# Reading the interface of a minibinder for FliS

The surface this binder covers is mostly helical, with patches of aliphatic and aromatic side chains set among polar and charged ones. It belongs to FliS, the flagellin-specific chaperone of Anoxybacillus flavithermus.

Target sequence: MNDEKGSERVDFLTEEVVYKKTSQQLTALLYEGLMESIEEAIASAKKGNYIHANKRLQKANDILRRLGVGLNYDAGIIAHQLDALYNYMAERLIDANMKKDVAMMEEVLMIAKDIATAWNEALKKQPTTNVAAKKAAAYEQFIKTE

Starting minibinder, 87 residues: MSDEVVDLNDPELTRAERRAAIRRIIRNLREGEVDEEDFDPLYKEIEEYYEELKKEYPDLSEEELLRRAFIKAAREDERLLYGDDEQ

Structure prediction before any mutation:
Amino acid sequence: MNDEKGSERVDFLTEEVVYKKTSQQLTALLYEGLMESIEEAIASAKKGNYIHANKRLQKANDILRRLGVGLNYDAGIIAHQLDALYNYMAERLIDANMKKDVAMMEEVLMIAKDIATAWNEALKKQPTTNVAAKKAAAYEQFIKTE
Amino acid sequence: MSDEVVDLNDPELTRAERRAAIRRIIRNLREGEVDEEDFDPLYKEIEEYYEELKKEYPDLSEEELLRRAFIKAAREDERLLYGDDEQ
């Protein structure tokens, strides 16, 4: 009766965990999803399955849009720079899809990998404050009734 | 100079200029201080859905609106990341 989407071993628990993750973890998951979508598009395009490649590139662009929504422009110039980069990547993928150009897809994938690597390295340099725990507690207080 | 925002889609940019601008952005991200406030997508998403729900259900309490906004945000991110993989 139930079909197994099977995206992960802990789908029902992962849904609950994912929805409670901190902003930093969500950003990392978005980068992973972005890279996976582009990789799947490249693989499909190399096999001539352009319908599937198109769907994966649409997902990649949806993730890029979601990343842009998450930027805090009051925090400084880096948010504006990332927004410009995300927009460029999205337009590049649209063009790659129209031209069926795997090399253009690979170019964007390299940029995505560089962003993800830089993000993870920057997170390791942060002072060990429990900022994620503080935000989670604030959101729980916001949601909970007393 | 190195901290300026470049329009990467500007047709006047050469390929080399575009690549250099992209490398600068990535370097700034890697070497900069990353503060959770700079990248707070969870809070912003909840706030957006809260305002939408408030317009749609003006009689609901603030607590119920926030709860619904949180649930909506969680479902949309789940759908984005793990939904629609099948054709």

The structures and outcomes here are computed rather than measured, so read every effect on binding as a prediction. Each step makes one swap in the template, meaning the best design so far.

## Step 1: D40V

In what direction, if any, would D40V move predicted binding?

Result: It stays put. The loop aspartate hydrogen-bonds to target S23, whereas valine only grazes S23 and G70. That bond appears dispensable, and the starting design remains the template.

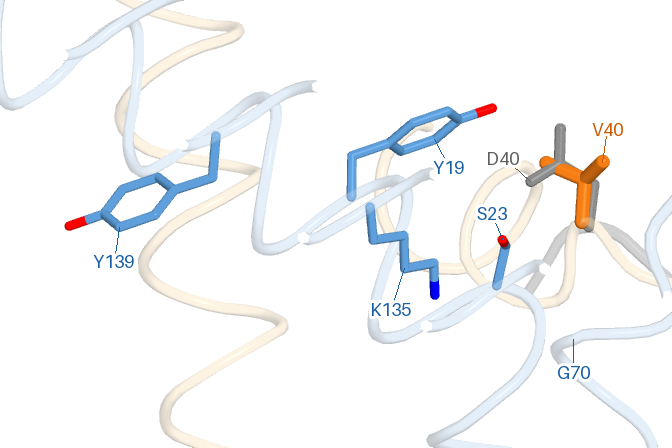
D40V near target S23 and G70, with the old side chain gray, the new one orange and target residues blue. Throughout, dashed lines are the polar contacts of just the one model drawn; the text counts only contacts that most of the models share.

## Step 2: I25T

Does I25T undermine what the template does well?

Result: No, it is predicted to keep pace, and the template stands. In helix 1, isoleucine rests against target Q81 and L85. The smaller threonine keeps Q81 and trades L85 for L82, apparently an even exchange.

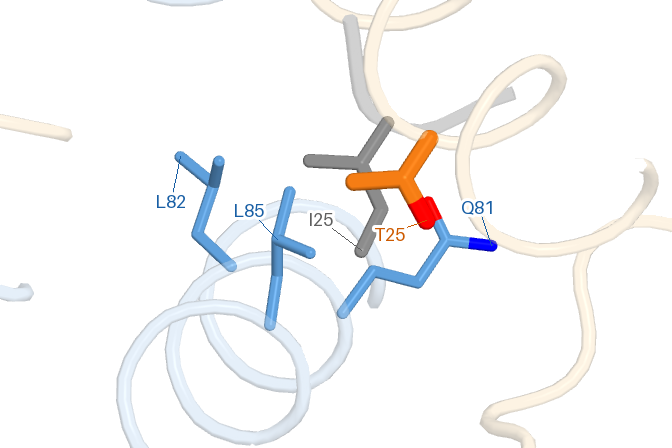
I25T beside target Q81, L82 and L85.

## Step 3: A74I

How would you rate A74I: helpful, harmful or neutral?

Result: Neutral in the model, so alanine stays. This helix 3 residue touches target Y19 and hydrogen-bonds to it through the backbone. Isoleucine has no lasting partner, which suggests the Y19 contact contributes little.

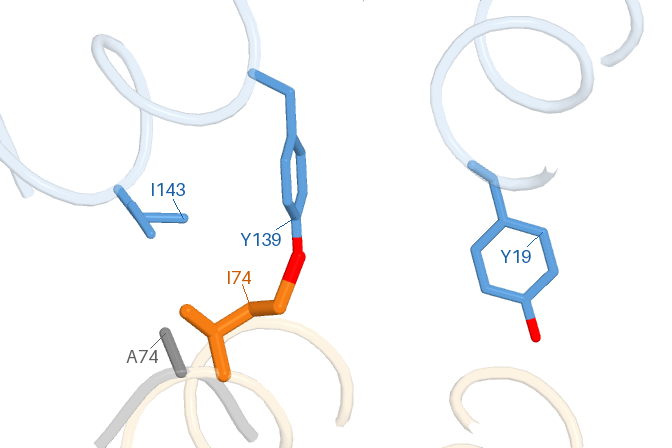
A74I with target Y19, Y139 and I143.

## Step 4: E31R

Which way, if any, does E31R move computed binding?

Result: Neither way, and the swap is left behind. The helix 1 glutamate only brushes target K125, and arginine makes no consistent contact. Neighboring binder G32 gains a backbone hydrogen bond to target Q126, without evident benefit.

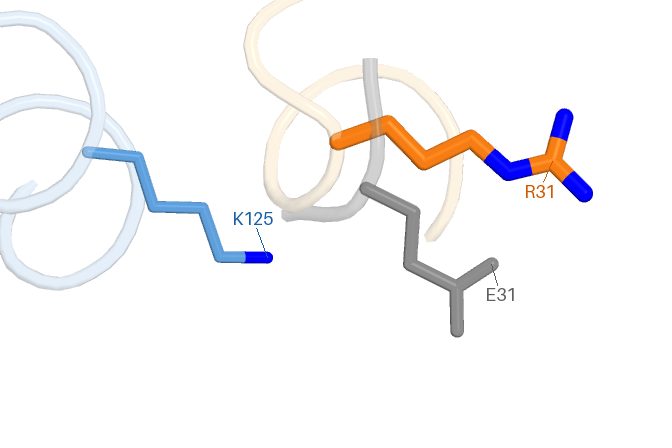
E31R near target K125.

## Step 5: D77L

Does D77L undercut the template's predicted binding?

Result: No, it builds on it by a large margin and joins the template. In helix 3, aspartate lies against target L26 and forms a salt bridge with R66. Leucine gives up the bridge and meets both L26 and L30.

Stripping water from a carboxylate beside leucines is costly, so a nonpolar side chain probably suits this patch better. Elsewhere, binder V34 and E36 gain hydrogen bonds to target Q24 and S23, respectively, while binder P41 loses its bond to target R66.

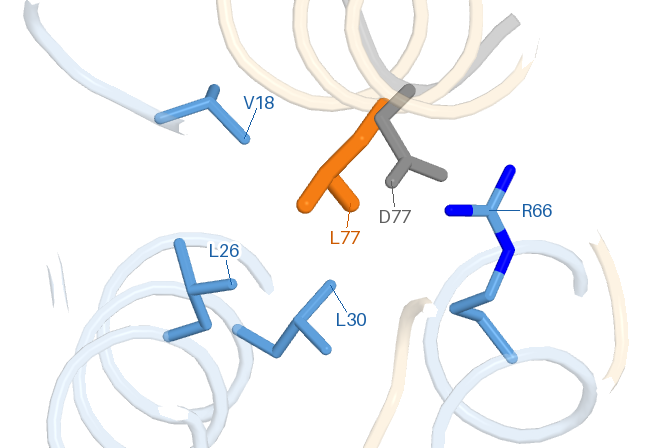
D77L among target L26, L30 and R66.

## Step 6: V34Y

Does V34Y help, hurt or make no difference?

Result: It helps predicted binding and is carried forward. The loop valine touches target W119, A122, L123 and Q126. Tyrosine narrows that packing to W119 and keeps the backbone hydrogen bonds to target Q24 and Q126.

Aromatic contact with tryptophan may explain the gain. So may new hydrogen bonds along the loop, from binder D35, E37 and D40 to target Q24, N72 and Y139, respectively.

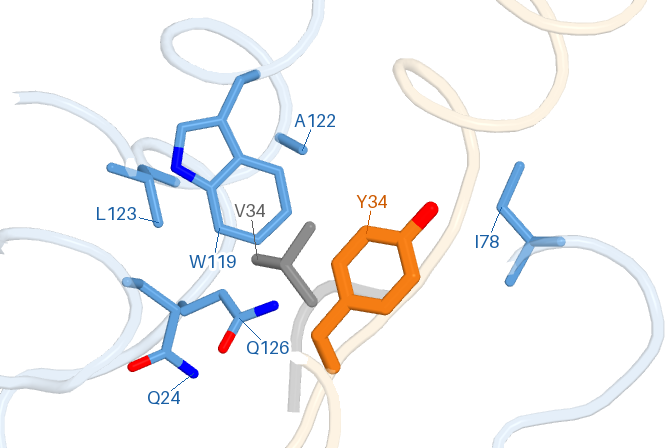
V34Y with target Q24, W119, A122 and Q126.

## Step 7: E4T

Does E4T send predicted binding up, down or nowhere?

Result: Nowhere, so the template keeps E4. In the N-terminal loop, glutamate skims target I77 and Q81. Threonine hydrogen-bonds to Q81 through its backbone, while binder D40 loses its bond to target Y139.

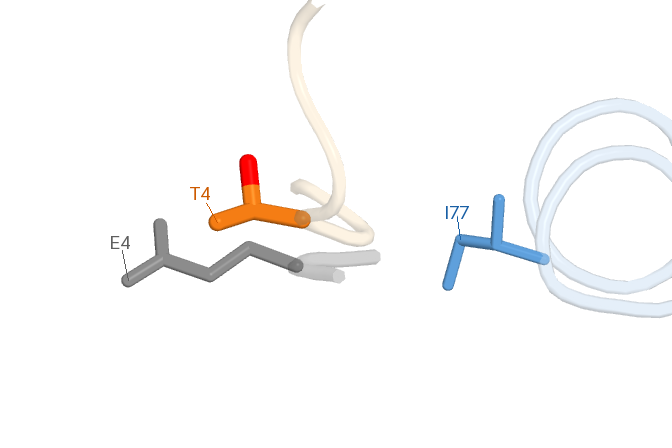
E4T near target I77.

## Step 8: F39L

Does F39L weaken the template's modeled hold?

Result: No, it keeps pace, though it is not adopted. The loop phenylalanine nestles among target L71, I78, L82 and W119. Leucine trades W119 for A79, the binder repositions, and binder L29 and Y34 also leave W119. An aliphatic group seems adequate in this nonpolar pocket.

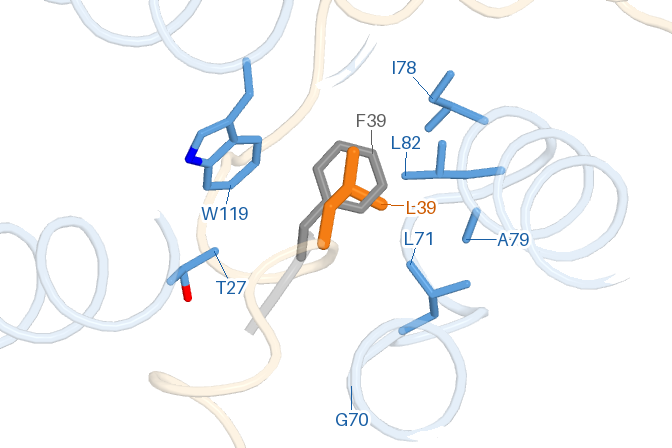
F39L among target L71, I78, A79, L82 and W119.

## Step 9: L42F

Is L42F helpful, harmful or neutral?

Result: Very harmful to predicted binding, so leucine stays. In helix 2, leucine contacts target L26, while phenylalanine also reaches S23, T27, L30 and R66. The binder moves, and its L29 and Y34 lose target W119. The ring may be too bulky here: touching more residues need not mean fitting better.

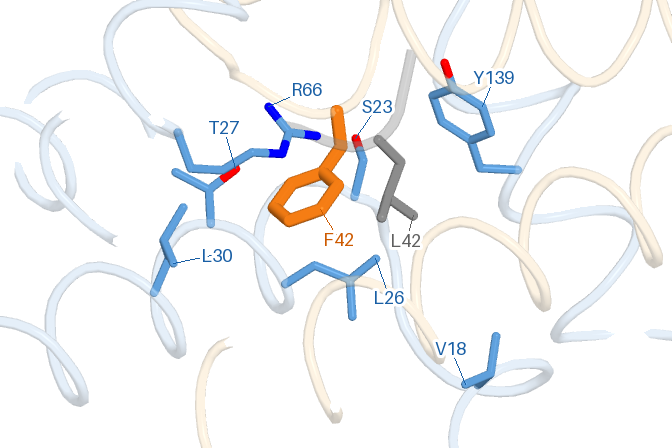
L42F with target S23, L26, T27, L30 and R66.

## Step 10: I22Y

Where does I22Y take computed binding?

Result: It stays level, leaving the template unchanged. Both side chains reach from helix 1 to target L85, Y88 and I111, so this nonpolar patch seems to accept a ring without rewarding it.

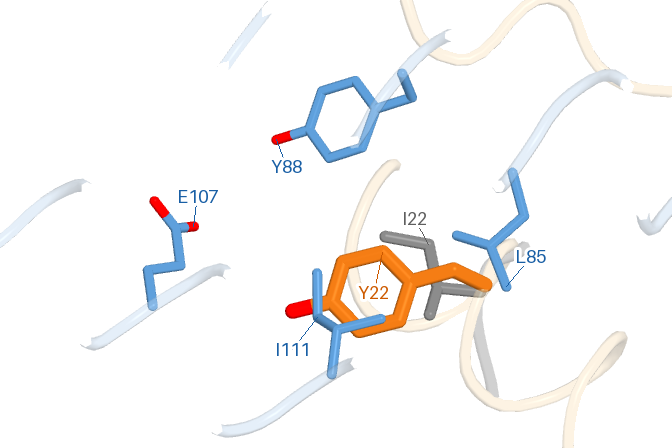
I22Y beside target L85, Y88 and I111.

## Step 11: F39I

Does F39I compromise the template?

Result: No, predicted binding holds, and phenylalanine is retained. Isoleucine reaches the same target residues from the loop: L71, I78, L82 and W119. The binder settles differently, but as with leucine, nonpolar character appears to matter more than aromaticity.

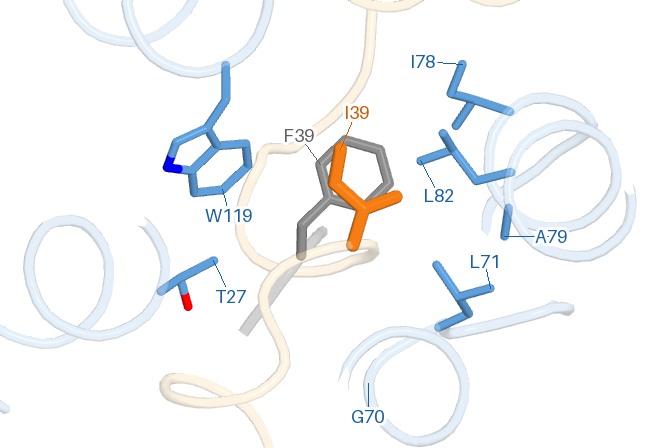
F39I among target L71, I78, L82 and W119.

## Step 12: S2T

Would you call S2T a gain, a loss or a draw?

Result: A predicted draw, and serine stays. Near the binder's N terminus, serine scarcely reaches target Q81 and threonine finds no regular partner, so little seems to be at stake.

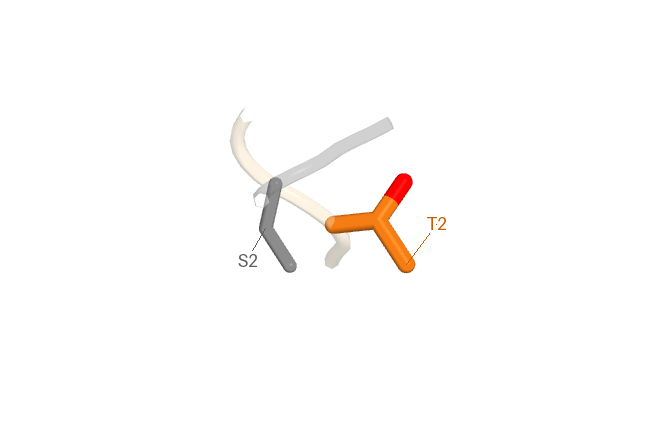
S2T, with no target residue close enough to draw.

## Step 13: L77N

In what direction, if any, would L77N move predicted binding?

Result: Sharply downward, so the template keeps leucine. Leucine on helix 3 now sits against target L13 and L30. Asparagine keeps L30 and hydrogen-bonds to target R66 and the L26 backbone, and the binder changes position. Both aspartate and asparagine fare far worse than leucine, suggesting that polar bonds cannot replace nonpolar burial here.

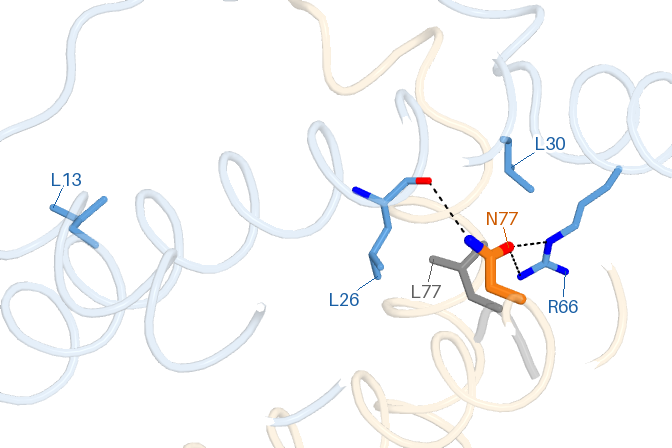
L77N with target L13, L26, L30 and R66.

## Step 14: S2G

Does S2G erode the template's computed binding?

Result: No, it keeps pace, and the template stands. Glycine removes the loop serine's faint contact with target Q81. As with threonine, this position looks peripheral.

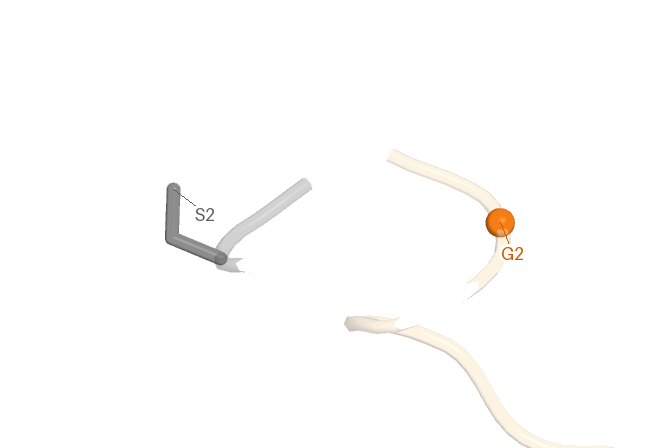
S2G, with the old binder laid onto the new pose and no target residue close enough to draw.

## Step 15: E78M

How does E78M rate: better, worse or level?

Result: Level in the prediction, so it is set aside. The helix 3 glutamate leans on target L13, while methionine meets T14 and V18. The more hydrophobic side chain changes partners without apparent profit.

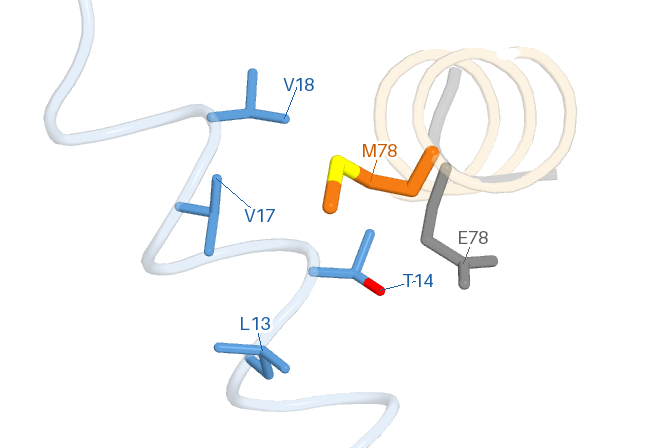
E78M near target L13, T14 and V18.

## Step 16: D38I

Which way, if any, does D38I push modeled binding?

Result: Downward, so aspartate stays. Both loop residues touch target A75 and share a backbone-to-backbone hydrogen bond with N72, so their own contacts do not explain the drop. Loop rearrangement might: binder Y34, D35 and E36 lose contacts with target W119, Q24 and T22, respectively.

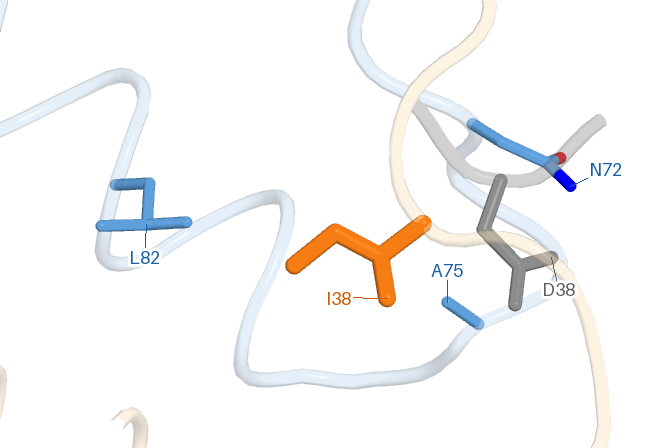
D38I beside target N72, A75 and L82.

## Step 17: I46R

Does I46R undermine what the template achieves?

Result: No, it is predicted to match it, and isoleucine remains. In helix 2, isoleucine lies against target Y139 and F142, and arginine holds neither. Binder R67 picks up F142, which may compensate.

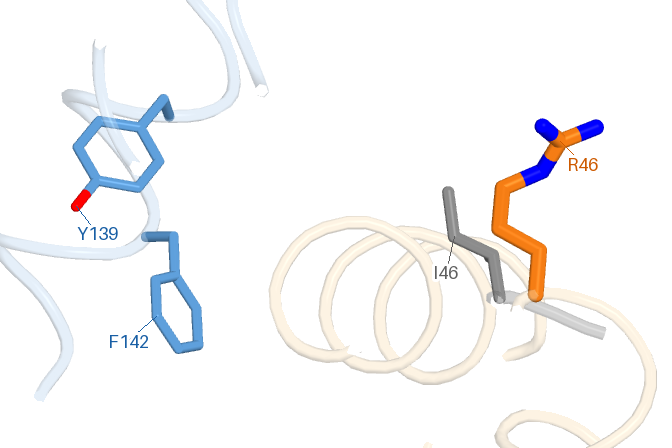
I46R near target Y139 and F142.

## Step 18: I25K

Does I25K help, hurt or change nothing?

Result: It hurts predicted binding and is dropped. Lysine keeps this helix 1 position's contacts with target Q81 and L85 and adds A84, while binder L29 loses target W119. Since uncharged threonine is tolerated, a long, charged side chain beside L85 is a likelier problem than polarity alone.

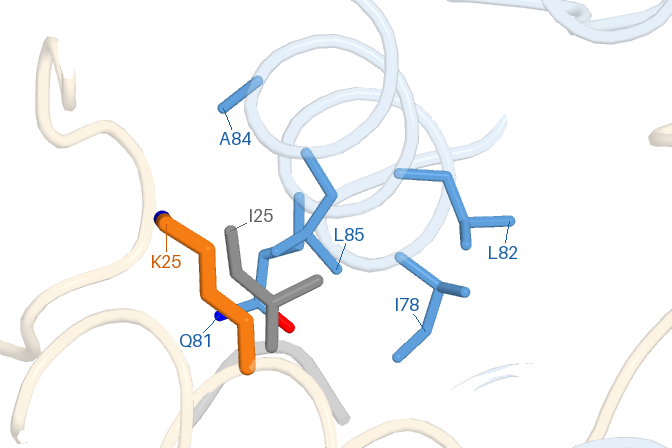
I25K with target Q81, A84 and L85.

## Step 19: L42Q

Where would L42Q move predicted binding?

Result: Downward, and the template is unchanged. Glutamine on helix 2 touches target L26 just as leucine does, but its amide probably suits that nonpolar neighbor less well. Binder P41, E47 and L66 also lose contacts with target R66, F142 and Y139, respectively.

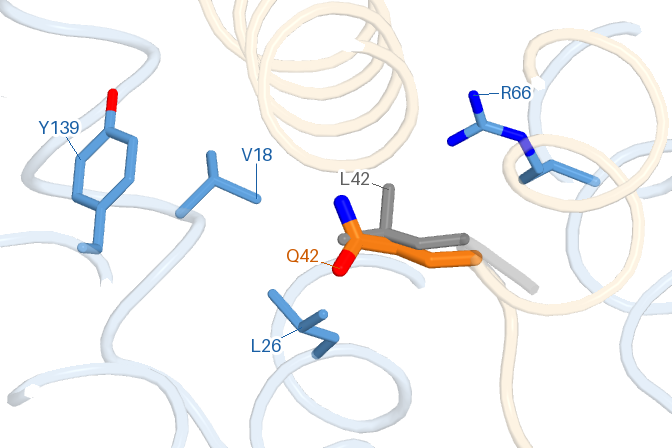
L42Q near target L26, R66 and Y139.

## The resulting design

The best design carries D77L and V34Y. It is predicted to bind far better than the start, and its interface is modeled with confidence.

Final sequence: MSDEVVDLNDPELTRAERRAAIRRIIRNLREGEYDEEDFDPLYKEIEEYYEELKKEYPDLSEEELLRRAFIKAARELERLLYGDDEQ

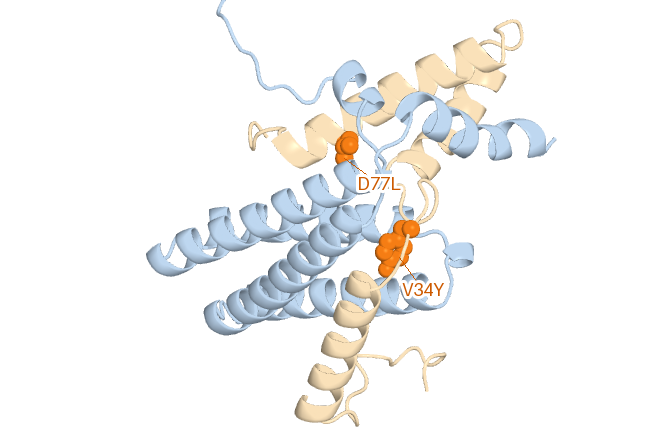
The final complex, with the target pale blue, the binder pale orange and the side chains from D77L and V34Y as orange spheres.

## What FliS wants from a binder

The predictions most strongly favor leucine at binder positions 77 and 42, facing the patch formed by target L13, L26 and L30. They also favor tyrosine over valine at binder 34, beside target W119, in a loop rich in backbone hydrogen bonds to the target.

Binder 39 occupies the pocket around target L71, I78 and L82, where phenylalanine, leucine and isoleucine fare alike. Binder 22 and 25 cover target L85 with isoleucines, and tolerate tyrosine and threonine, respectively. The swaps tried at peripheral binder positions 2, 4 and 31 offer no predicted gain.

On the binder, the predictions argue against aspartate or asparagine at 77, phenylalanine or glutamine at 42, lysine at 25 and isoleucine at 38. Where FliS presents its L26 and L30 patch, they favor a nonpolar side chain of moderate size, even at the price of a salt bridge.